Biochemist: What surface does this 94-residue minibinder cover on its target, an MmcQ/YjbR family DNA-binding protein from Alphaproteobacteria?

The target is: MAQTSRPRPPARKRGAGKIATAKSKARRPLSYAGIRTLALSLGLPGVTEAVSWGQPCLKAHGKLWFFWSPSENAPVFKVPFEERDMLVASAPDTFFFTAHYKNHPLVLARPDRIGRPWIRANLFRVWRELAPKRVLKKWDEEQGR

The starting binder is: MSEEEIREAAFRLIEKLKELSDKLDESSSKDGFDFDEAEEAFEELLSEFLKENNIPSEEDVDRLADIVEAYAPGLLHFINFRGFLKEVLKKIQQ

Folding the sequences together gives this model.
């Protein structure tokens, strides 16, 4: 399977790329609910569902962790400015930001392009960054067992 | 609230929201403002606004939001303003 490699009469490439399959369900963009399900599946302590700025969101350790931009209809992720610049430069079909977000260490992603592995890794990194020191120490000890 | 009261209150609210937004942008140009702290500041502003207007009904809040969204659509581009105002209303009534 693949995306862009699911079998079809191959007159020409129809979508970007051939990784199909990912492409199997890749035509369907991720939603807030889909990313919520992924985020909760990480099993991380201190994660709660909440409402911030008038819309559903996820918090880690009481702080905003993941949310959806209503105006851009896209997920918003915390990243350092330098990483945002690199993501946008290297994968502009996936990552972007607008003037309203430029002064915040956040990146937006196109829901029909962003991959679950990146989301999982980024959410875990941010969860660690937001964690109180005591919680992080306990987590690391339990994982080292 | 009468239609005129709603309209006057909504434009006053737009002005207050713009002032707070501009203040946050000016004070945070290097690293951006903290979204959790900013939310707290906007919640206080909205709470005071709702109390000044005798804690409007949800119907009146919808009318206020209609005007704010129509006349200041770019204000706080990243939020659901109508939902935000309603959540503050709920907190005051709890």
């Amino acid at each position: 399977m693949a995306q862009t490699s699911r079998p079809r009469p191959p007159a020409r490439k129809r979508g970007a790329g051939k990784i199909a399959t990912a492409k199997s369900k890749a035509r369907r963009p991720l939603s807030y609910a889909g990313i919520r399900t992924l985020a909760l599946s990480l099993g991380l302590p201190g994660v709660t569902e909440a409402v911030s700025w008038g819309q559903p969101c996820l918090k880690a350790h009481g702080k905003l962790w993941f949310f959806w931009s209503p105006s851009e209809n896209a997920p918003v992720f915390k990243v350092p400015f330098e990483e945002r610049d690199m993501l946008v430069a290297s994968a502009p079909d996936t990552f972007f930001f607008t003037a309203h977000y430029k002064n915040h260490p956040l990146v937006l992603a196109r829901p029909d392009r962003i991959g679950r592995p990146w989301i999982r890794a980024n959410l875990f990194r941010v969860w660690r960054e937001l964690a109180p020191k005591r919680v992080l120490k306990k987590w690391d000890e339990e994982q080292g067992r | 609230m009468s239609e005129e009261e709603i309209r006057e209150a909504a434009f006053r609210l737009i002005e207050k929201l713009k002032e707070l937004s501009d203040k946050l942008d000016e004070s945070s140009s290097k690293d951006g403002f903290d979204f959790d702290e900013a939310e707290e500041a906007f919640e206080e502003l909205l709470s005071e606004f709702l109390k000044e207007n005798n804690i409007p009904s949800e119907e009146d809040v919808d009318r206020l939001a209609d005007i704010v969204e129509a006349y200041a659509p770019g204000l706080l581009h990243f939020i659901n303003f109508r939902g935000f105002l309603k959540e503050v209303l709920k907190k005051i009534q709890q």

Structural biologist: It covers several strands and their neighbouring loops, including target W53, L64, F67 and H104, plus H100 and Y101 on a helix. All structures and binding effects here are computed predictions, not measurements.

Biochemist: Suppose H to G at position 77 were present. Would this become a poorer binder?

Structural biologist: No, it is predicted to be about as good, so the baseline, our best design so far, stays. This helix 4 position loses its side-chain hydrogen bonds to target S71 and E72 and its packing against S71 and H100. The backbone bond to S71 survives, and binder G74 gains one to target H100, which may compensate.

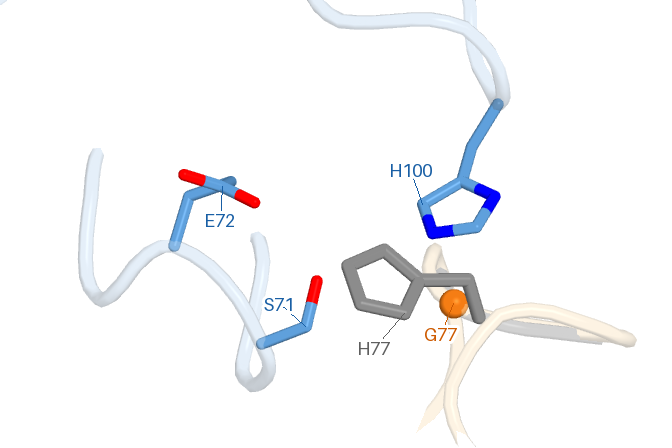
H to G at position 77, with the old side chain gray, the new residue orange and target S71, E72 and H100 blue. These views use one predicted model apiece and draw its polar contacts as dashes; the text follows the consensus of the predictions, so the two can differ.

Biochemist: What is the impact of D to E at position 25?

Structural biologist: Predicted binding strength increases, and this mutant becomes the baseline. The aspartate in helix 1 has no steady target contact, whereas glutamate just grazes target N103 and H104. Its extra methylene may help by extending its reach.

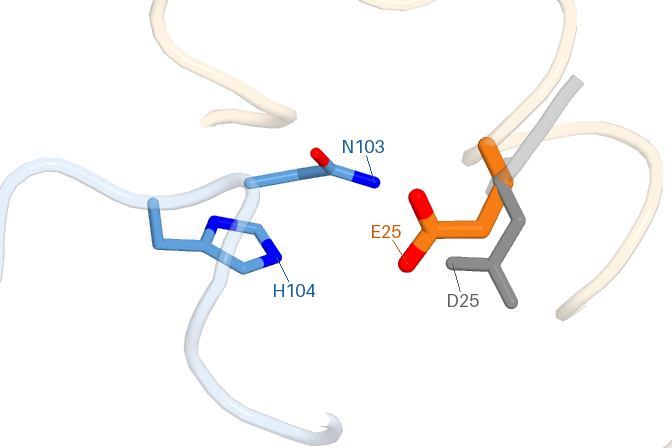
D to E at position 25, with target N103 and H104.

Biochemist: Is binding enhanced by combining E to A at position 25, F to M at 33 and E to F at 39?

Structural biologist: No, it is predicted to diminish. Binder A25 no longer reaches the target, while M33, in a loop, gains backbone hydrogen bonds to target N103 and H104. In helix 2, F39 still lies against target S52 and W53 but lacks glutamate's hydrogen bonds to them. That loss may matter, though the substitutions cannot be separated.

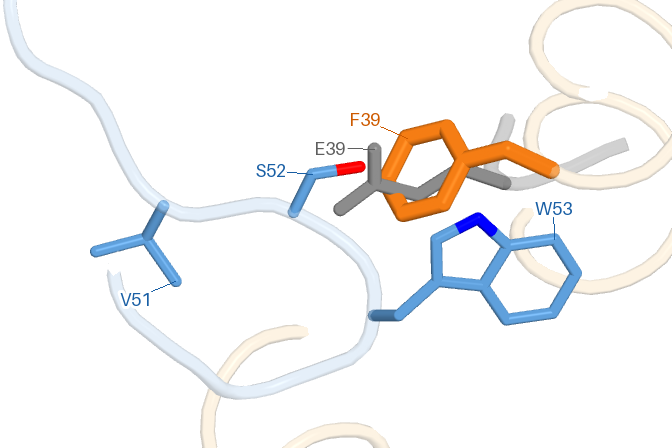
E to F at position 39, with target V51, S52 and W53.

Biochemist: How would you characterise F to P at position 78?

Structural biologist: Impaired binding, in the model. Phenylalanine in helix 4 rests against target W53 and Y101; proline touches H100 and Y101 but leaves W53. Lacking an amide hydrogen and restricting the backbone, proline may suit this helix poorly.

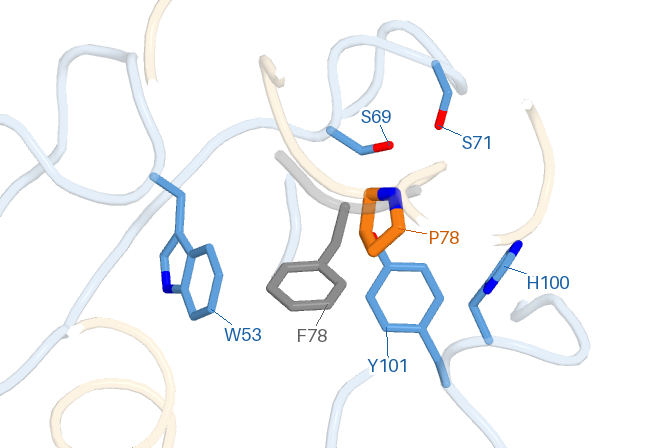
F to P at position 78, with target W53, S69, S71, H100 and Y101.

Biochemist: Suppose D to N at position 34 were introduced. What would happen?

Structural biologist: Binding is expected to weaken. Neither residue at this loop position steadily touches the target, so direct contacts don't explain it. Nearby, binder G32 loses its backbone bond to target N103, and binder F35 loses contact with target F67.

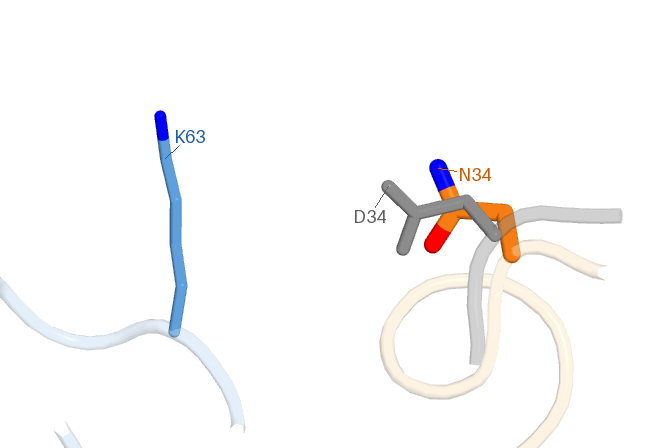
D to N at position 34, with target K63.

Biochemist: With G to F at position 74, F to I at 78 and F to Y at 84, would it be a poorer binder?

Structural biologist: Yes, a far poorer one, by prediction. In helix 4, F74 packs against target H100 and bonds to it through the backbone, while I78 trades target W53 for F67 and keeps Y101. Binder Y84 in helix 5 still meets W53. These contacts single out no culprit.

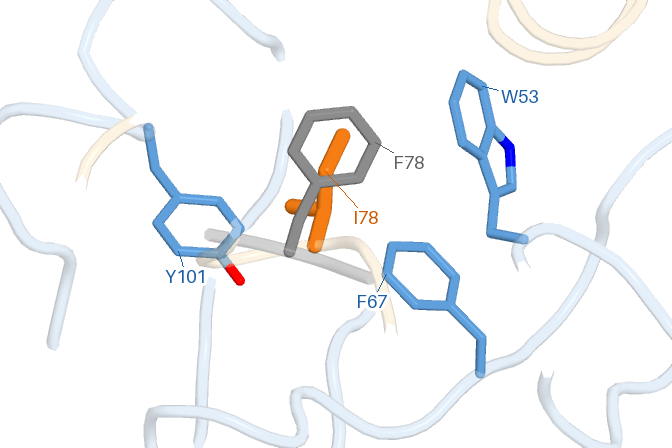
F to I at position 78, with target W53, F67 and Y101.

Biochemist: How does F to D at position 42 affect binding strength?

Structural biologist: Computed binding strength falls sharply. Phenylalanine in helix 2 packs against target W53; aspartate hydrogen-bonds to it instead, and the binder shifts, losing contacts with target L64, F67 and N103. A small charged group is probably a poor replacement for nonpolar cover over an indole ring.

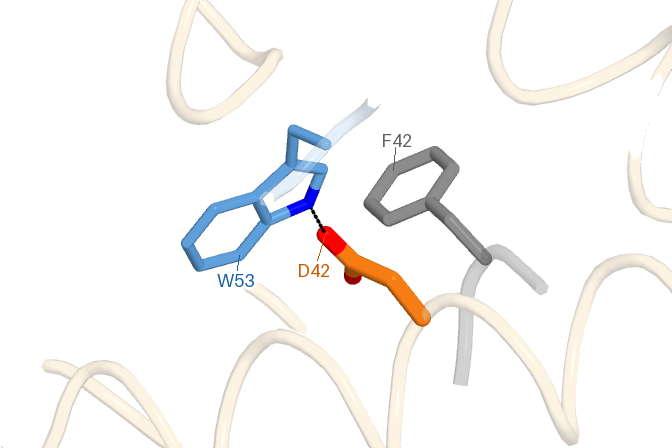
F to D at position 42, with target W53.

Biochemist: Does I to E at position 79 enhance binding?

Structural biologist: No, predicted binding is greatly diminished. This loop residue gives up target W53 and instead hydrogen-bonds to target S69, S71 and Y101. Those bonds apparently cannot repay the lost hydrophobic packing and the cost of stripping water from a carboxylate.

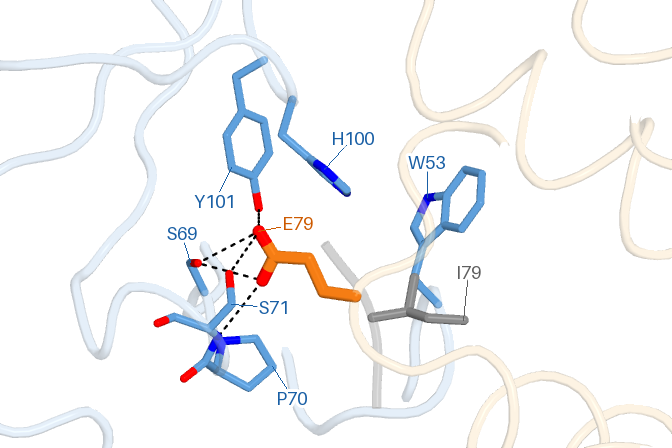
I to E at position 79, with target W53, S69, P70, S71, H100 and Y101.

Biochemist: What is the outcome of F to I at position 33?

Structural biologist: Essentially unchanged binding is predicted, so the baseline keeps F33. Both side chains lean on target H104, suggesting this loop position needs no aromatic ring. The backbone bond to target N103 passes from binder G32 to I33.

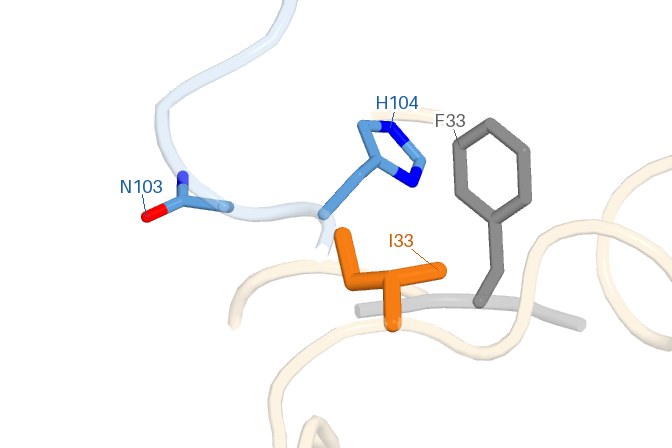
F to I at position 33, with target N103 and H104.

Biochemist: What would happen with A to M at position 38?

Structural biologist: The model suggests weaker binding. Methionine keeps this helix 2 position's contact with target W53 and also reaches H104, but backbone bonds rearrange in the nearby binder loop, and binder H77 loses its backbone bond to target S71. The larger side chain may crowd a snug site.

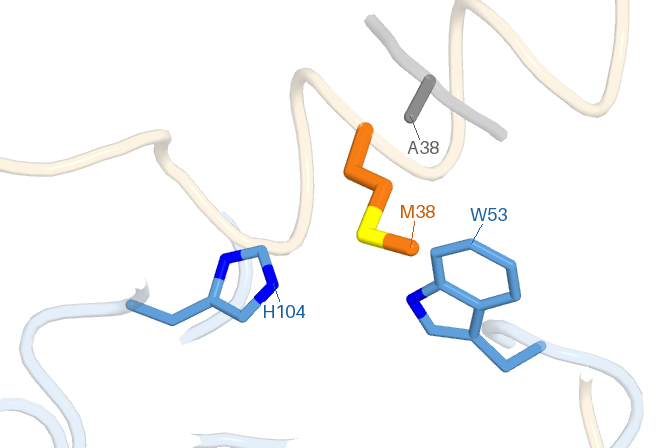
A to M at position 38, with target W53 and H104.

Biochemist: Suppose I to M at position 79 were present. Would the binder be poorer?

Structural biologist: No, it is predicted to be better, and this becomes the baseline, with E25 retained. Both residues pack against target W53, so the contacts offer no clear explanation. Flexible, unbranched methionine may simply fit the ring more comfortably.

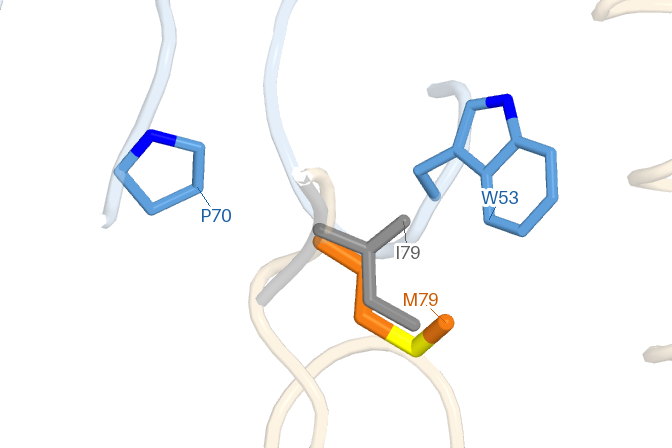
I to M at position 79, with target W53 and P70.

Biochemist: What is the impact of D to F at position 36, F to H at 84 and E to R at 87?

Structural biologist: Predicted binding strength drops steeply, and the mutant cannot be placed reliably on the target, so its contacts are unknown. In the baseline, D36 in helix 2 touches target K63 and bonds to the L64 backbone, while in helix 5, F84 meets target W53 and G54, and E87 meets V51. Removing acids from a binder facing lysines could hurt, as could a more polar ring beside W53, but neither effect is isolated.

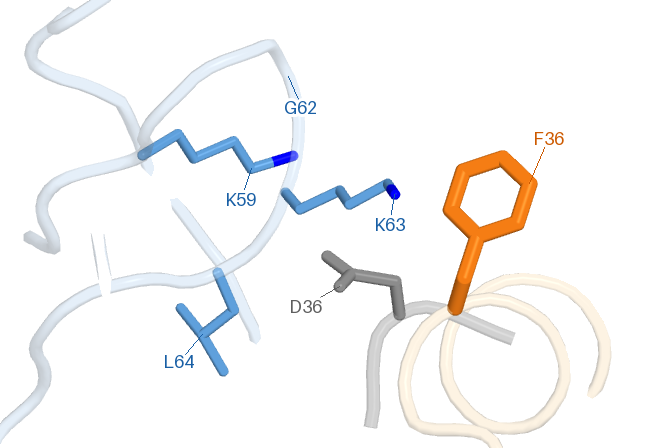
D to F at position 36, overlaid on the baseline's pose, with target K59, G62, K63 and L64.

Biochemist: Is binding enhanced by H to L at position 77, F to K at 78 and M to Y at 79?

Structural biologist: No, modelled binding is much diminished. Binder L77 keeps a backbone bond to target S71 but loses histidine's hydrogen bond to H100. The new lysine leaves target W53 and bonds to H104, while binder Y79 stays against W53. Placing a charge among aromatic rings may be costly, although any of these substitutions could contribute.

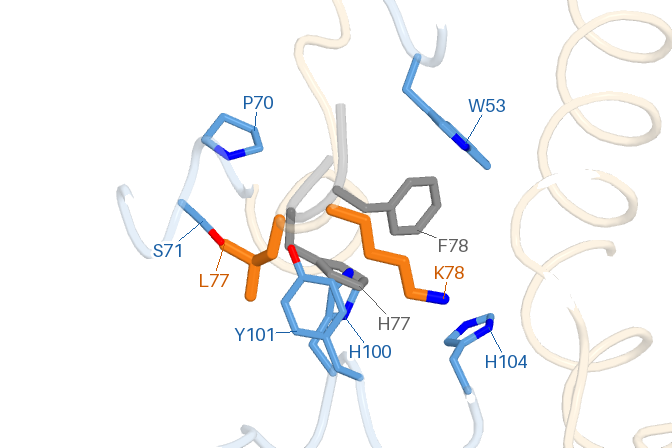
H to L at position 77 and F to K at 78, with target W53, P70, S71, H100, Y101 and H104.

Biochemist: How would you characterise D to N at position 31, F to L at 78 and M to F at 79?

Structural biologist: Improved binding is predicted, and all three enter the baseline. Binder N31, in a loop, only brushes target P105. L78 lies against target H100 and Y101, leaving W53, while F79 spans target W53, L64 and F67. Binder L76 also reaches W53, and binder D36 gains a salt bridge with target K59. Broader hydrophobic packing is a plausible cause, though this mutant alone cannot assign credit.

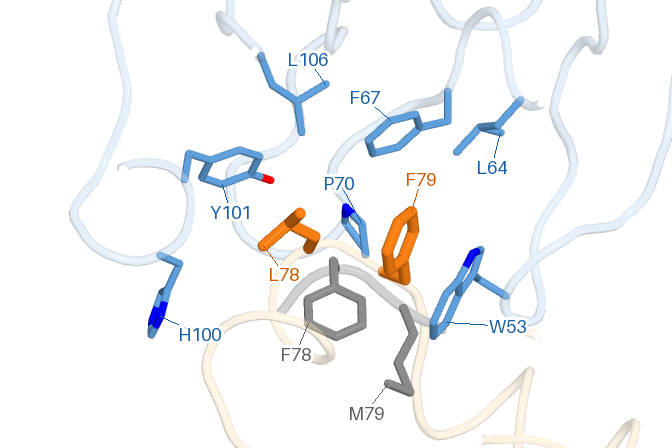
F to L at position 78 and M to F at 79, with target W53, L64, F67, P70, H100, Y101 and L106.

Biochemist: Suppose F to M at position 79 were now introduced. What would happen?

Structural biologist: Binding is expected to weaken greatly. Methionine keeps target W53 but misses L64 and F67, and the salt bridge to target K59 disappears. This isolates binder F79 as important in this background, probably because its ring bridges those hydrophobic residues.

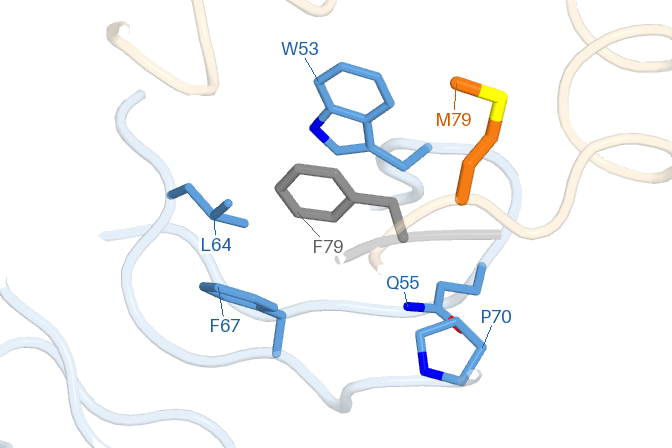
F to M at position 79, with target W53, Q55, L64, F67 and P70.

Biochemist: Would L to P at position 78 make a poorer binder?

Structural biologist: Yes, a much poorer one in the prediction. Proline keeps target Y101 but loses H100, while binder L76 parts from target W53, F79 from target L64, and D36 loses its salt bridge. As before, proline may distort helix 4 and displace its neighbours.

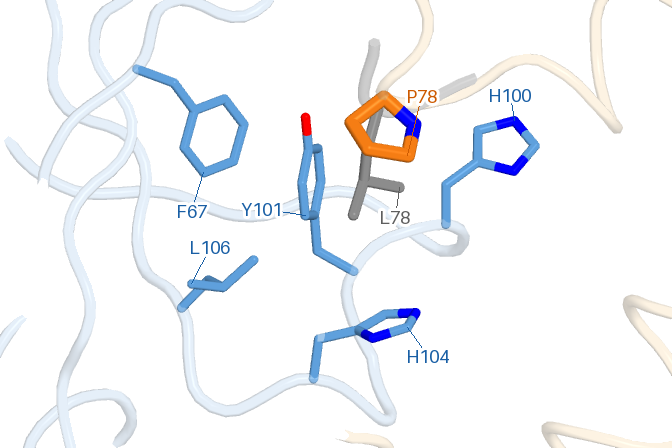
L to P at position 78, with target F67, H100, Y101, H104 and L106.

Biochemist: Which design is best overall?

Structural biologist: The one with D to E at position 25, D to N at 31, F to L at 78 and I to F at 79. It is predicted to bind far better than the start, with a confidently modelled interface.

Its sequence is: MSEEEIREAAFRLIEKLKELSDKLEESSSKNGFDFDEAEEAFEELLSEFLKENNIPSEEDVDRLADIVEAYAPGLLHLFNFRGFLKEVLKKIQQ

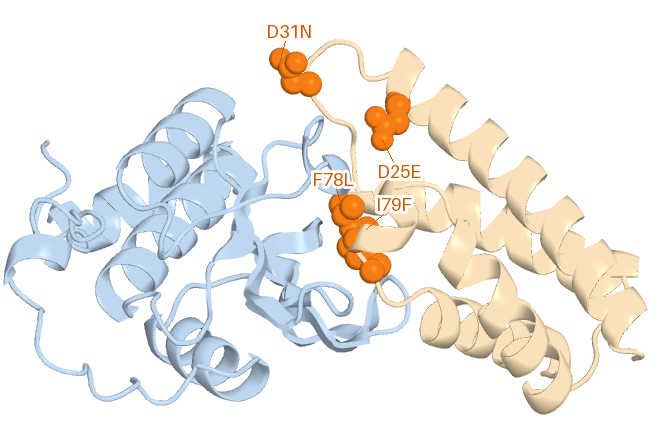
The final complex, with the target pale blue, the binder pale orange and side chains that differ from the start as orange spheres.

Biochemist: So what does this target want from a binder?

Structural biologist: The predictions favor a largely nonpolar enclosure for target W53, built from binder A38, F42, L76, F79 and F84. They prefer a small residue at 38 and phenylalanine at 79, which also reaches target L64 and F67. Beside it, leucine at 78 fits against target H100 and Y101, although its own contribution, like that of binder N31, is unresolved.

Around that core, glutamate is favored at 25, where it now hydrogen-bonds to target H104. The best model also keeps binder F35 against target L64, H104 and L106, binder D36 paired with target K59, and hydrogen bonds from binder E39 and N80 to the stretch around W53, though none of these four is changed alone. Binder position 33 tolerates isoleucine, and 77 glycine.

The predictions argue against acids at binder positions 42 and 79, proline at 78, methionine at 38 and asparagine at 34. At 42 and 79 especially, they favor hydrophobic packing against W53 over new hydrogen bonds.